# Fitting a minibinder to the gamma subunit of 2-oxoacid:ferredoxin oxidoreductase

A phenylalanine, flanked on its strand by a tryptophan and a proline, marks this site on the gamma subunit of a bacterial 2-oxoacid:ferredoxin oxidoreductase. Variants of a helical, 68-residue minibinder were compared against it. All structures and binding effects here came from prediction, not from bench experiments.

Target sequence: MENDLLKLIIAGSGGQGILFIGRLLAHAVMLTGKEVTWFPSYGAEIRGGTASCTVIISDEMVASPVIQKPDALIIMNKASLEKFENRLKTGGLLIMNQSLIKTAPQRSDIEVIAVKANDIAEEIGDSRVANVVMLGVLIGKTGMPDMDITLRALREIIPLEKQSMLTVNETALKRGIKEVDSKSQCS

Starting binder: MEEFLRIVREVFRENGMERLFEDVKFYNKRPFEKVYKKLKKEAKSEEDFRRLIREKIEDFIKKLLALN

This is the structural model for those sequences.
């Protein structure tokens, strides 16, 4: 992408922290001075349907947060894979949670990074940060935003009384980045 | 711009999204400003302006929900 435009959809079910990592990314990008949009698709979360959000990152003003053909997907569960896989652009990036998705994606014209995000979160000692591991994979793959700005964003959105969550979220981000190095660089 | 944002909040409320409005406003400030300016120029009256705002935001939310 010559102008640094990224059109991202993050999707999963309620309780997987979809909106949180979308908001974290948007906040971090905002701190870099780039143009960003963040828009939740909230209505299905409570009924057990797919929860999603969109994030658009650009050097130029973003006109609409509606994404027809995303450049990248972060997919946390099988239902979301089935719903969003066909919307990904040719040559796009699919980051999928292999802990919960045991089937291969149907597309052969895309780049796939399969991450055992829940397993990694358990290794860290906090099952709640699987979503943050997945965000770390995106950051590792795209190279942005950098870690110090992402950690600042995290401090700004996490309540002060929950400072222990900052350390575990930082660890999860770093583990996600490490997954990209082990998978893409050796291929 | 106050009336624009009030109407956007109303549409969010009608779609069960009111608690998200402040965050969406914060992270979409410049796109909202662009929409506001465009609709202000297109509007033929204050009543027409309010109608255009509502139509634009409702259509936008409808498209997002249909895609999900």
């Amino acid at each position: 992408m010559e102008n640094d435009l990224l059109k991202l959809i993050i999707a999963g079910s309620g309780g997987q922290g979809i909106l949180f990592i979308g908001r974290l990314l948007a906040h971090a990008v905002m701190l870099t001075g780039k143009e960003v949009t963040w828009f939740p698709s909230y209505g299905a979360e409570i009924r057990g349907g797919t929860a999603s959000c969109t994030v658009i990152i650009s050097d130029e003003m973003v006109a609409s947060p509606v994404i027809q053909k995303p450049d990248a997907l972060i997919i946390m569960n099988k239902a979301s894979l089935e719903k969003f896989e066909n919307r990904l652009k040719t040559g796009g990036l699919l980051i999928m949670n292999q802990s919960l998705i045991k089937t291969a994606p149907q597309r052969s014209d895309i780049e796939v990074i399969a991450v055992k995000a829940n397993d990694i979160a358990e290794e860290i000692g906090d099952s709640r940060v699987a979503n943050v591991v997945m965000l770390g994979v995106l950051i590792g793959k795209t190279g942005m935003p950098d870690m110090d700005i992402t950690l600042r964003a995290l401090r700004e959105i996490i309540p002060l009384e929950k400072q222990s969550m900052l350390t575990v979220n930082e660890t999860a981000l770093k583990r996600g980045i490490k997954e990209v190095d082990s998978k893409s660089q050796c291929s | 711009m106050e009336e624009f944002l009030r109407i956007v909040r109303e549409v969010f409320r009608e779609n069960g999204m009111e608690r998200l409005f402040e965050d969406v406003k914060f992270y979409n400030k410049r796109p909202f400003e662009k929409v506001y300016k465009k609709l202000k120029k297109e509007a033929k009256s204050e009543e027409d302006f309010r109608r255009l705002i509502r139509e634009k935001i409702e259509d936008f939310i409808k498209k997002l929900l249909a895609l999900n």

## 1. Asp23Glu, Phe26Pro and Asn28Ser

This mutant was predicted to bind worse than the start. In binder helix 2, Asp23 had formed a salt bridge with target Arg23, Phe26 had touched target Met30, and Asn28 had hydrogen-bonded to the backbone of target Trp38. No reliable pose emerged. Proline may have disrupted the helix, but its effect was not isolated.

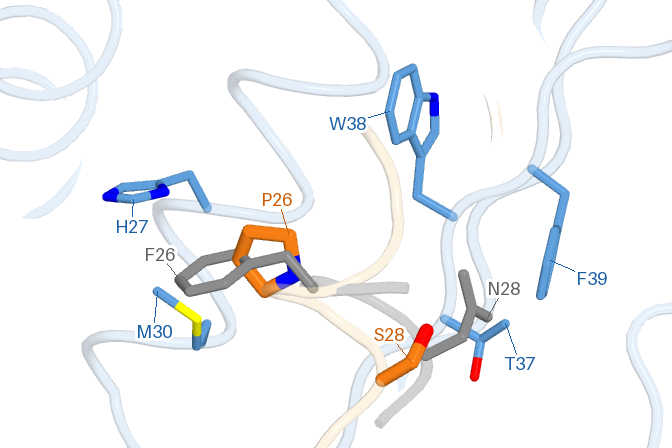
Asn28Ser and Phe26Pro, with old side chains in gray, new ones in orange, and target residues including Met30, Thr37 and Trp38 in blue. The close-ups each come from a single predicted structure, whose polar contacts are dashed; the text counts only contacts that most of the models share.

## 2. Asp23Ser and Val24Met

The calculation disfavored this pair and left its placement uncertain. Serine could not keep the salt bridge to target Arg23, and methionine may have been too long for valine's place against target Trp38, Phe39 and Pro40.

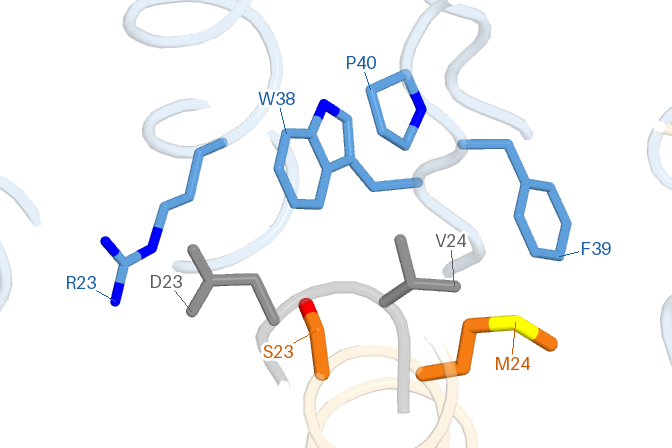
Val24Met and Asp23Ser beside target Arg23, Trp38, Phe39 and Pro40.

## 3. Asn28His, Leu64Ala and Leu67Val

Predicted binding worsened. In binder helix 3, Leu64 had rested on target Phe39 and Val66, and Leu67 on target Arg87. Shortening both plausibly cost packing, while histidine may have lost Asn28's hydrogen bond, but there was no dependable pose to check.

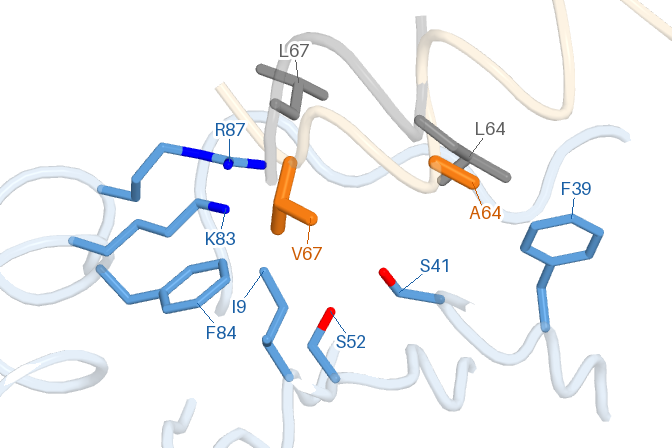
Leu67Val and Leu64Ala near target Phe39, Ser41, Phe84 and Arg87.

## 4. Asp23Gln, Tyr27Lys and Leu64Ile

These edits were disfavored. Binder Tyr27 had lain against target Arg23, Ala26, His27, Met30 and Trp38, hydrogen-bonding to the histidine. The new contacts were unresolved, but losing that ring and making the binder more positive near the arginine could both have hurt.

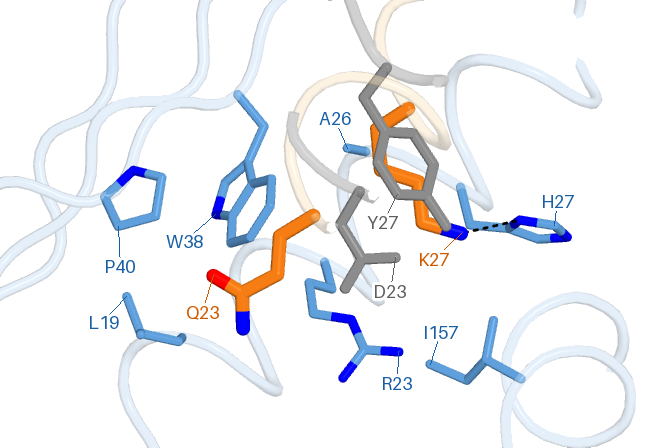
Tyr27Lys and Asp23Gln with target Arg23, His27 and Trp38.

## 5. Met17Phe

This single edit was predicted to weaken binding. Binder Met17 had only grazed target Phe39 and Pro40, and the mutant could not be placed reliably. A rigid ring may have fitted less easily than methionine, though the contacts did not establish why.

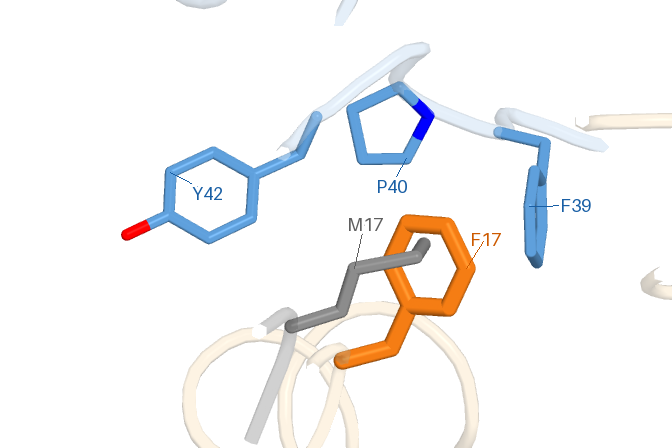
Met17Phe near target Phe39, Pro40 and Tyr42.

## 6. Leu20Phe and Leu64Gln

The calculation favored this pair over the start, making it the running best. Binder Phe20 kept leucine's contact with target Pro40 and also reached target Leu19. Binder Gln64 left target Val66 but stayed against target Phe39, adding a hydrogen bond to target Ser41. Either the larger hydrophobic surface or the polar pairing could have helped.

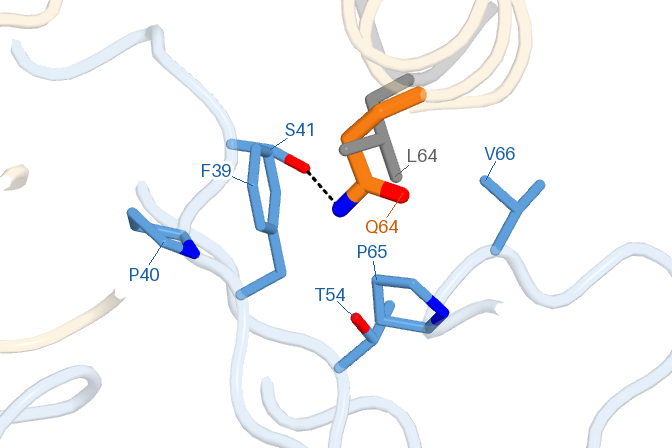
Leu64Gln among target Phe39, Ser41, Thr54 and Val66.

## 7. Tyr27Thr, Asn28Ser and Leu67Phe

This mutant was predicted to bind far worse than the running best, and gave no trustworthy pose. Threonine probably could not span the gap from target His27 to Trp38 as tyrosine had, and serine may have fallen short of the Trp38 backbone. Extra bulk near target Arg87 was another possible cost.

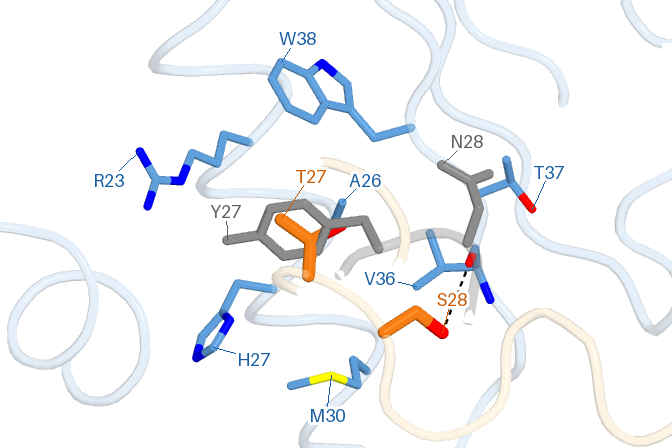
Tyr27Thr and Asn28Ser facing target His27, Met30, Thr37 and Trp38.

## 8. Phe12Leu, Phe60Ile and Ile61Val

Predicted binding improved, and all three edits were carried forward. Binder Phe60 had only brushed target Ser64 and Val66 in the running best, whereas Ile60 settled onto target Phe39, Pro65 and Val66. Binder Val61 also engaged that phenylalanine more closely, and Leu12 stayed against it. Together, the smaller side chains may have let the helices sit more snugly around its ring.

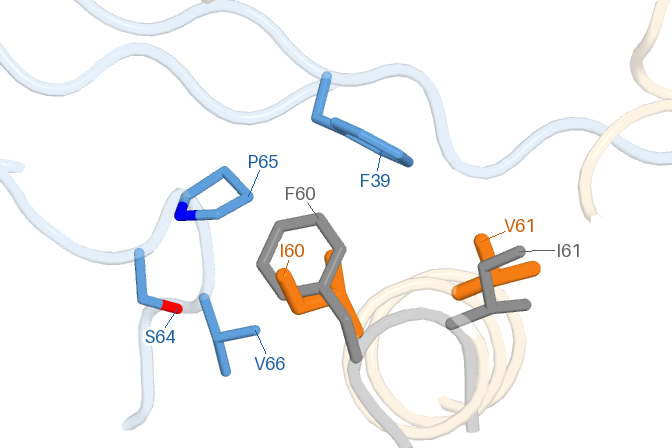
Phe60Ile and Ile61Val with target Phe39, Ser64, Pro65 and Val66.

## 9. Leu67Gln

The calculation strongly disfavored this edit. Binder Leu67 had by then shifted onto target Ser41 and Phe84, and the mutant had no convincing pose. Glutamine is similar in size but polar, which suggested that the patch by the aromatic ring needed a hydrophobic partner.

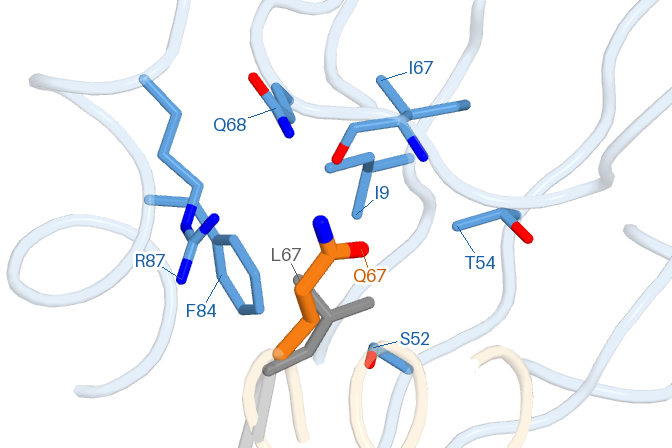
Leu67Gln, overlaid on the earlier design's pose, near target Ile9, Phe84 and Arg87.

## 10. Pro31Met

This mutant was predicted to bind far better and became the running best. Binder Pro31 had touched target Thr37 and Val62. Methionine kept both and extended along the target loop to Ala63, Ser64 and Pro65, while binder Lys34 also gained contact with that alanine. Besides filling space, the edit may have steadied helix 2 by supplying the backbone NH that proline lacks.

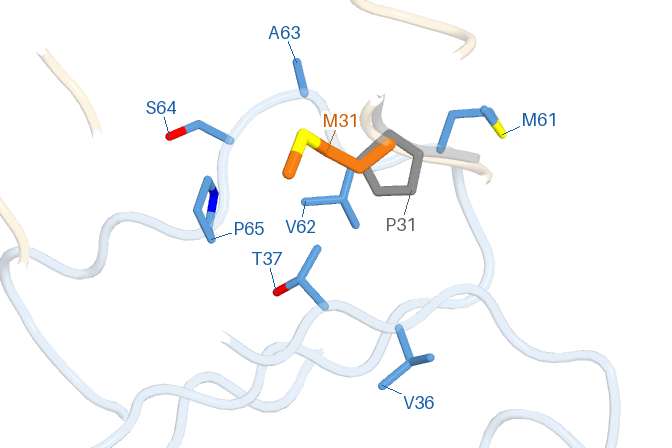
Pro31Met beside target Thr37 and the loop from Met61 to Pro65.

## 11. Phe49Leu and Lys56Phe

Predicted binding was essentially unchanged, and neither edit was kept. Binder position 49 made no lasting target contact with either side chain, and position 56 only skimmed the loop around target Ala63. Both were probably too peripheral to matter much.

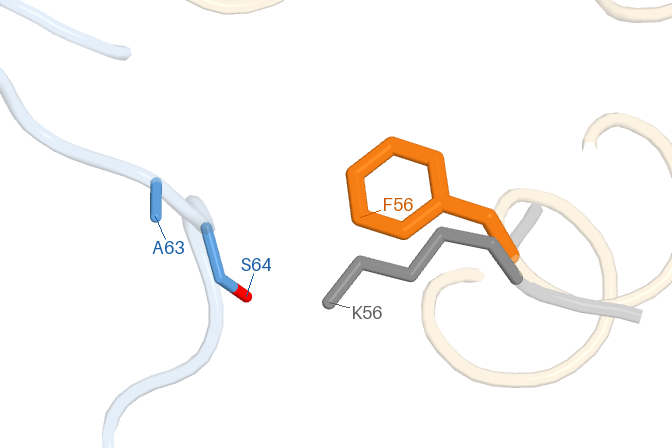
Lys56Phe near target Ala63 and Ser64.

## 12. Gly16Ser, Gln64Tyr and Asn68Glu

This combination was disfavored by the calculation. Binder Tyr64 covered more surface but lost glutamine's hydrogen bond to target Thr54. Binder Glu68 traded asparagine's hydrogen bonds with target Ser41 and Thr50 for one with Ser52, and binder Ser16 had no steady partner. The added packing apparently did not repay the disturbed polar network.

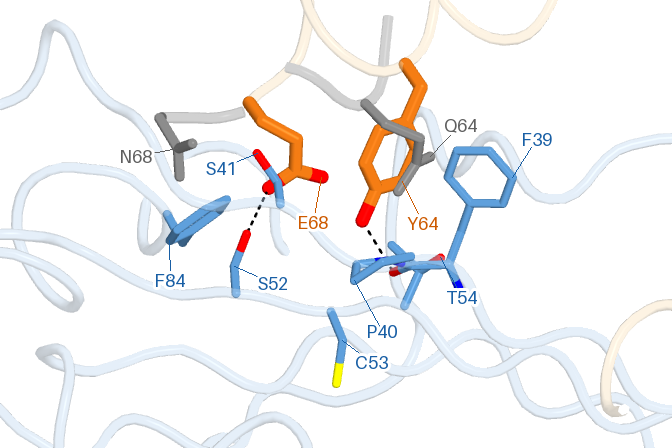
Asn68Glu and Gln64Tyr with target Phe39, Ser41, Ser52 and Thr54.

## 13. Leu12Lys, Val24Ile and Arg30Ala

Far worse binding was predicted here. Binder Ile24 added contact with target Trp38, but Lys12 largely lost leucine's hold on target Phe39. Binder Ala30 gave up arginine's salt bridge to target Glu35 and its contact with target Met61. Either loss could have dominated.

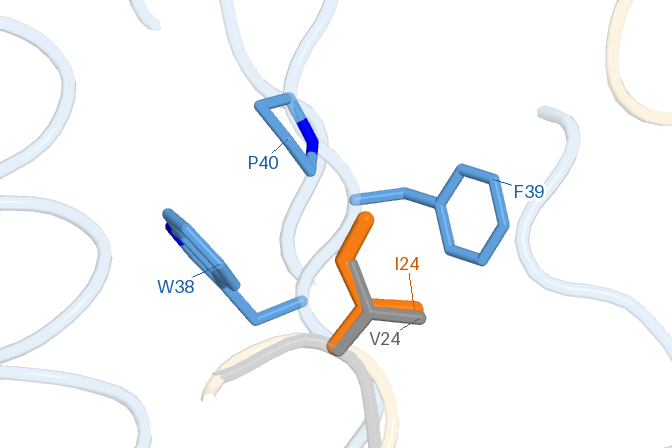
Val24Ile against target Trp38, Phe39 and Pro40.

## 14. Arg19Leu, Tyr27Ala and Asn68Phe

The mutant was heavily disfavored. Of tyrosine's partners, binder Ala27 retained only target Trp38. Binder Phe68 packed widely, including on target Tyr42, Ile46 and Phe84, but lacked asparagine's side-chain hydrogen bonds. These edits seemed likelier causes than losing Arg19, which had scarcely reached target Tyr42.

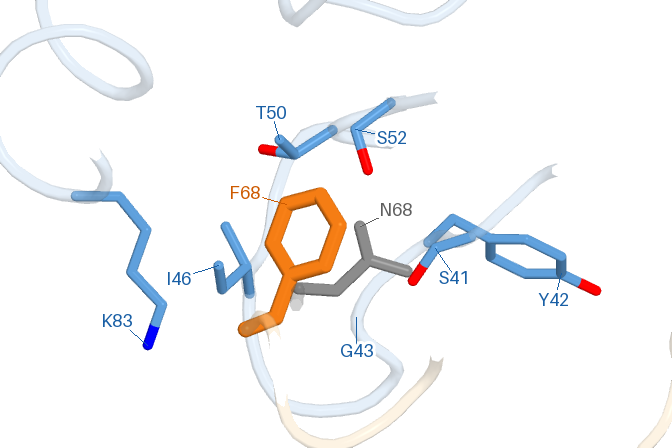
Asn68Phe among target Ser41, Tyr42, Ile46 and Thr50.

## 15. Gly16Glu, Met17Ser and Val35Glu

Predicted binding fell sharply. Binder Glu16 reached target Tyr42, Ser17 lost methionine's contact with target Pro40, and binder position 35 stayed marginal. Elsewhere, binder Leu12, Phe20 and Tyr27 parted from target Phe39, Leu19 and Met30, respectively, suggesting a shift that sacrificed hydrophobic packing.

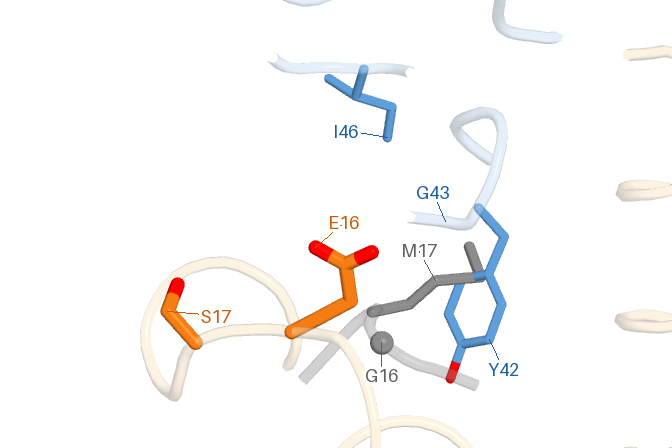
Gly16Glu and Met17Ser, with the old binder overlaid on the new pose, near target Tyr42, Gly43 and Ile46.

## 16. Tyr27Val

This mutant was predicted to bind worse. Valine still touched target Trp38 but lost tyrosine's contacts along the target helix, including the hydrogen bond to His27. Made alone, the edit showed that the model preferred tyrosine, probably for both its broad ring and its hydroxyl.

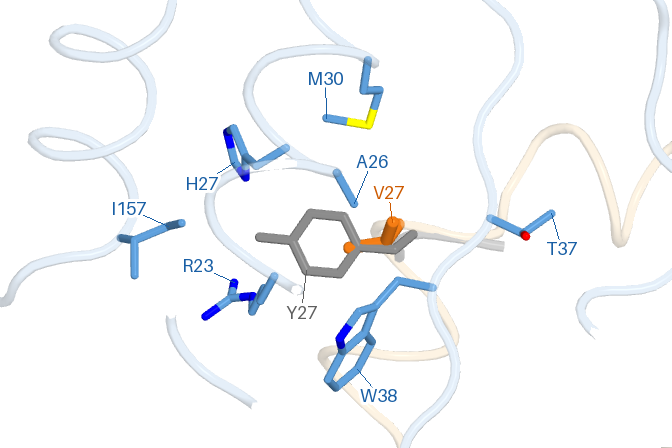
Tyr27Val opposite target Arg23, Ala26, His27, Met30 and Trp38.

## The best design and what the target wants

Mutant 10 was the overall best, predicted to bind far better than the start and with a confidently modelled interface. It carried Phe12Leu, Leu20Phe, Pro31Met, Phe60Ile, Ile61Val and Leu64Gln.

Final binder: MEEFLRIVREVLRENGMERFFEDVKFYNKRMFEKVYKKLKKEAKSEEDFRRLIREKIEDIVKKQLALN

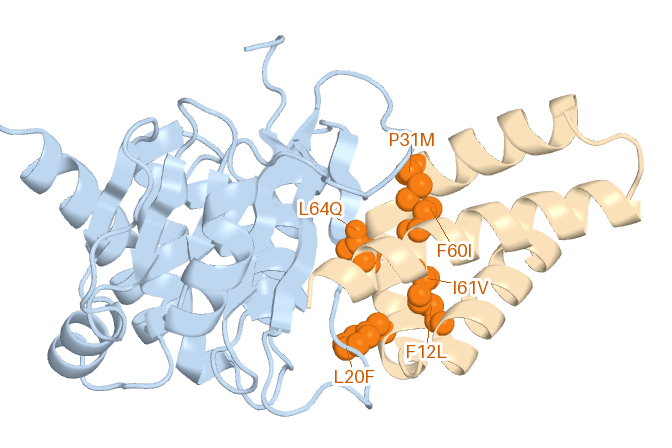
The final complex, with the target in pale blue, the binder in pale orange and side chains that differ from the start as orange spheres.

The predictions favored surrounding target Phe39 and Pro40 with hydrophobic binder residues: aliphatic ones at 12, 24, 60 and 61, methionine at 17 and phenylalanine at 20. Single edits gave the clearest support for binder Met31 along the target loop, Tyr27 between the target's helix and strand, Leu67 against target Phe84, and methionine over phenylalanine at 17.

The favored polar residues were tested only in combinations. Binder Asp23 and Arg30 paired with target Arg23 and Glu35, while the amides of binder Asn28, Gln64 and Asn68 supplied hydrogen bonds in and around the target strand.

The calculation disfavored shrinking binder position 27 or putting glutamine at 67, as well as combinations that broke salt bridges, thinned the packing on target Phe39 and Pro40, or traded hydrogen bonds for aromatic bulk.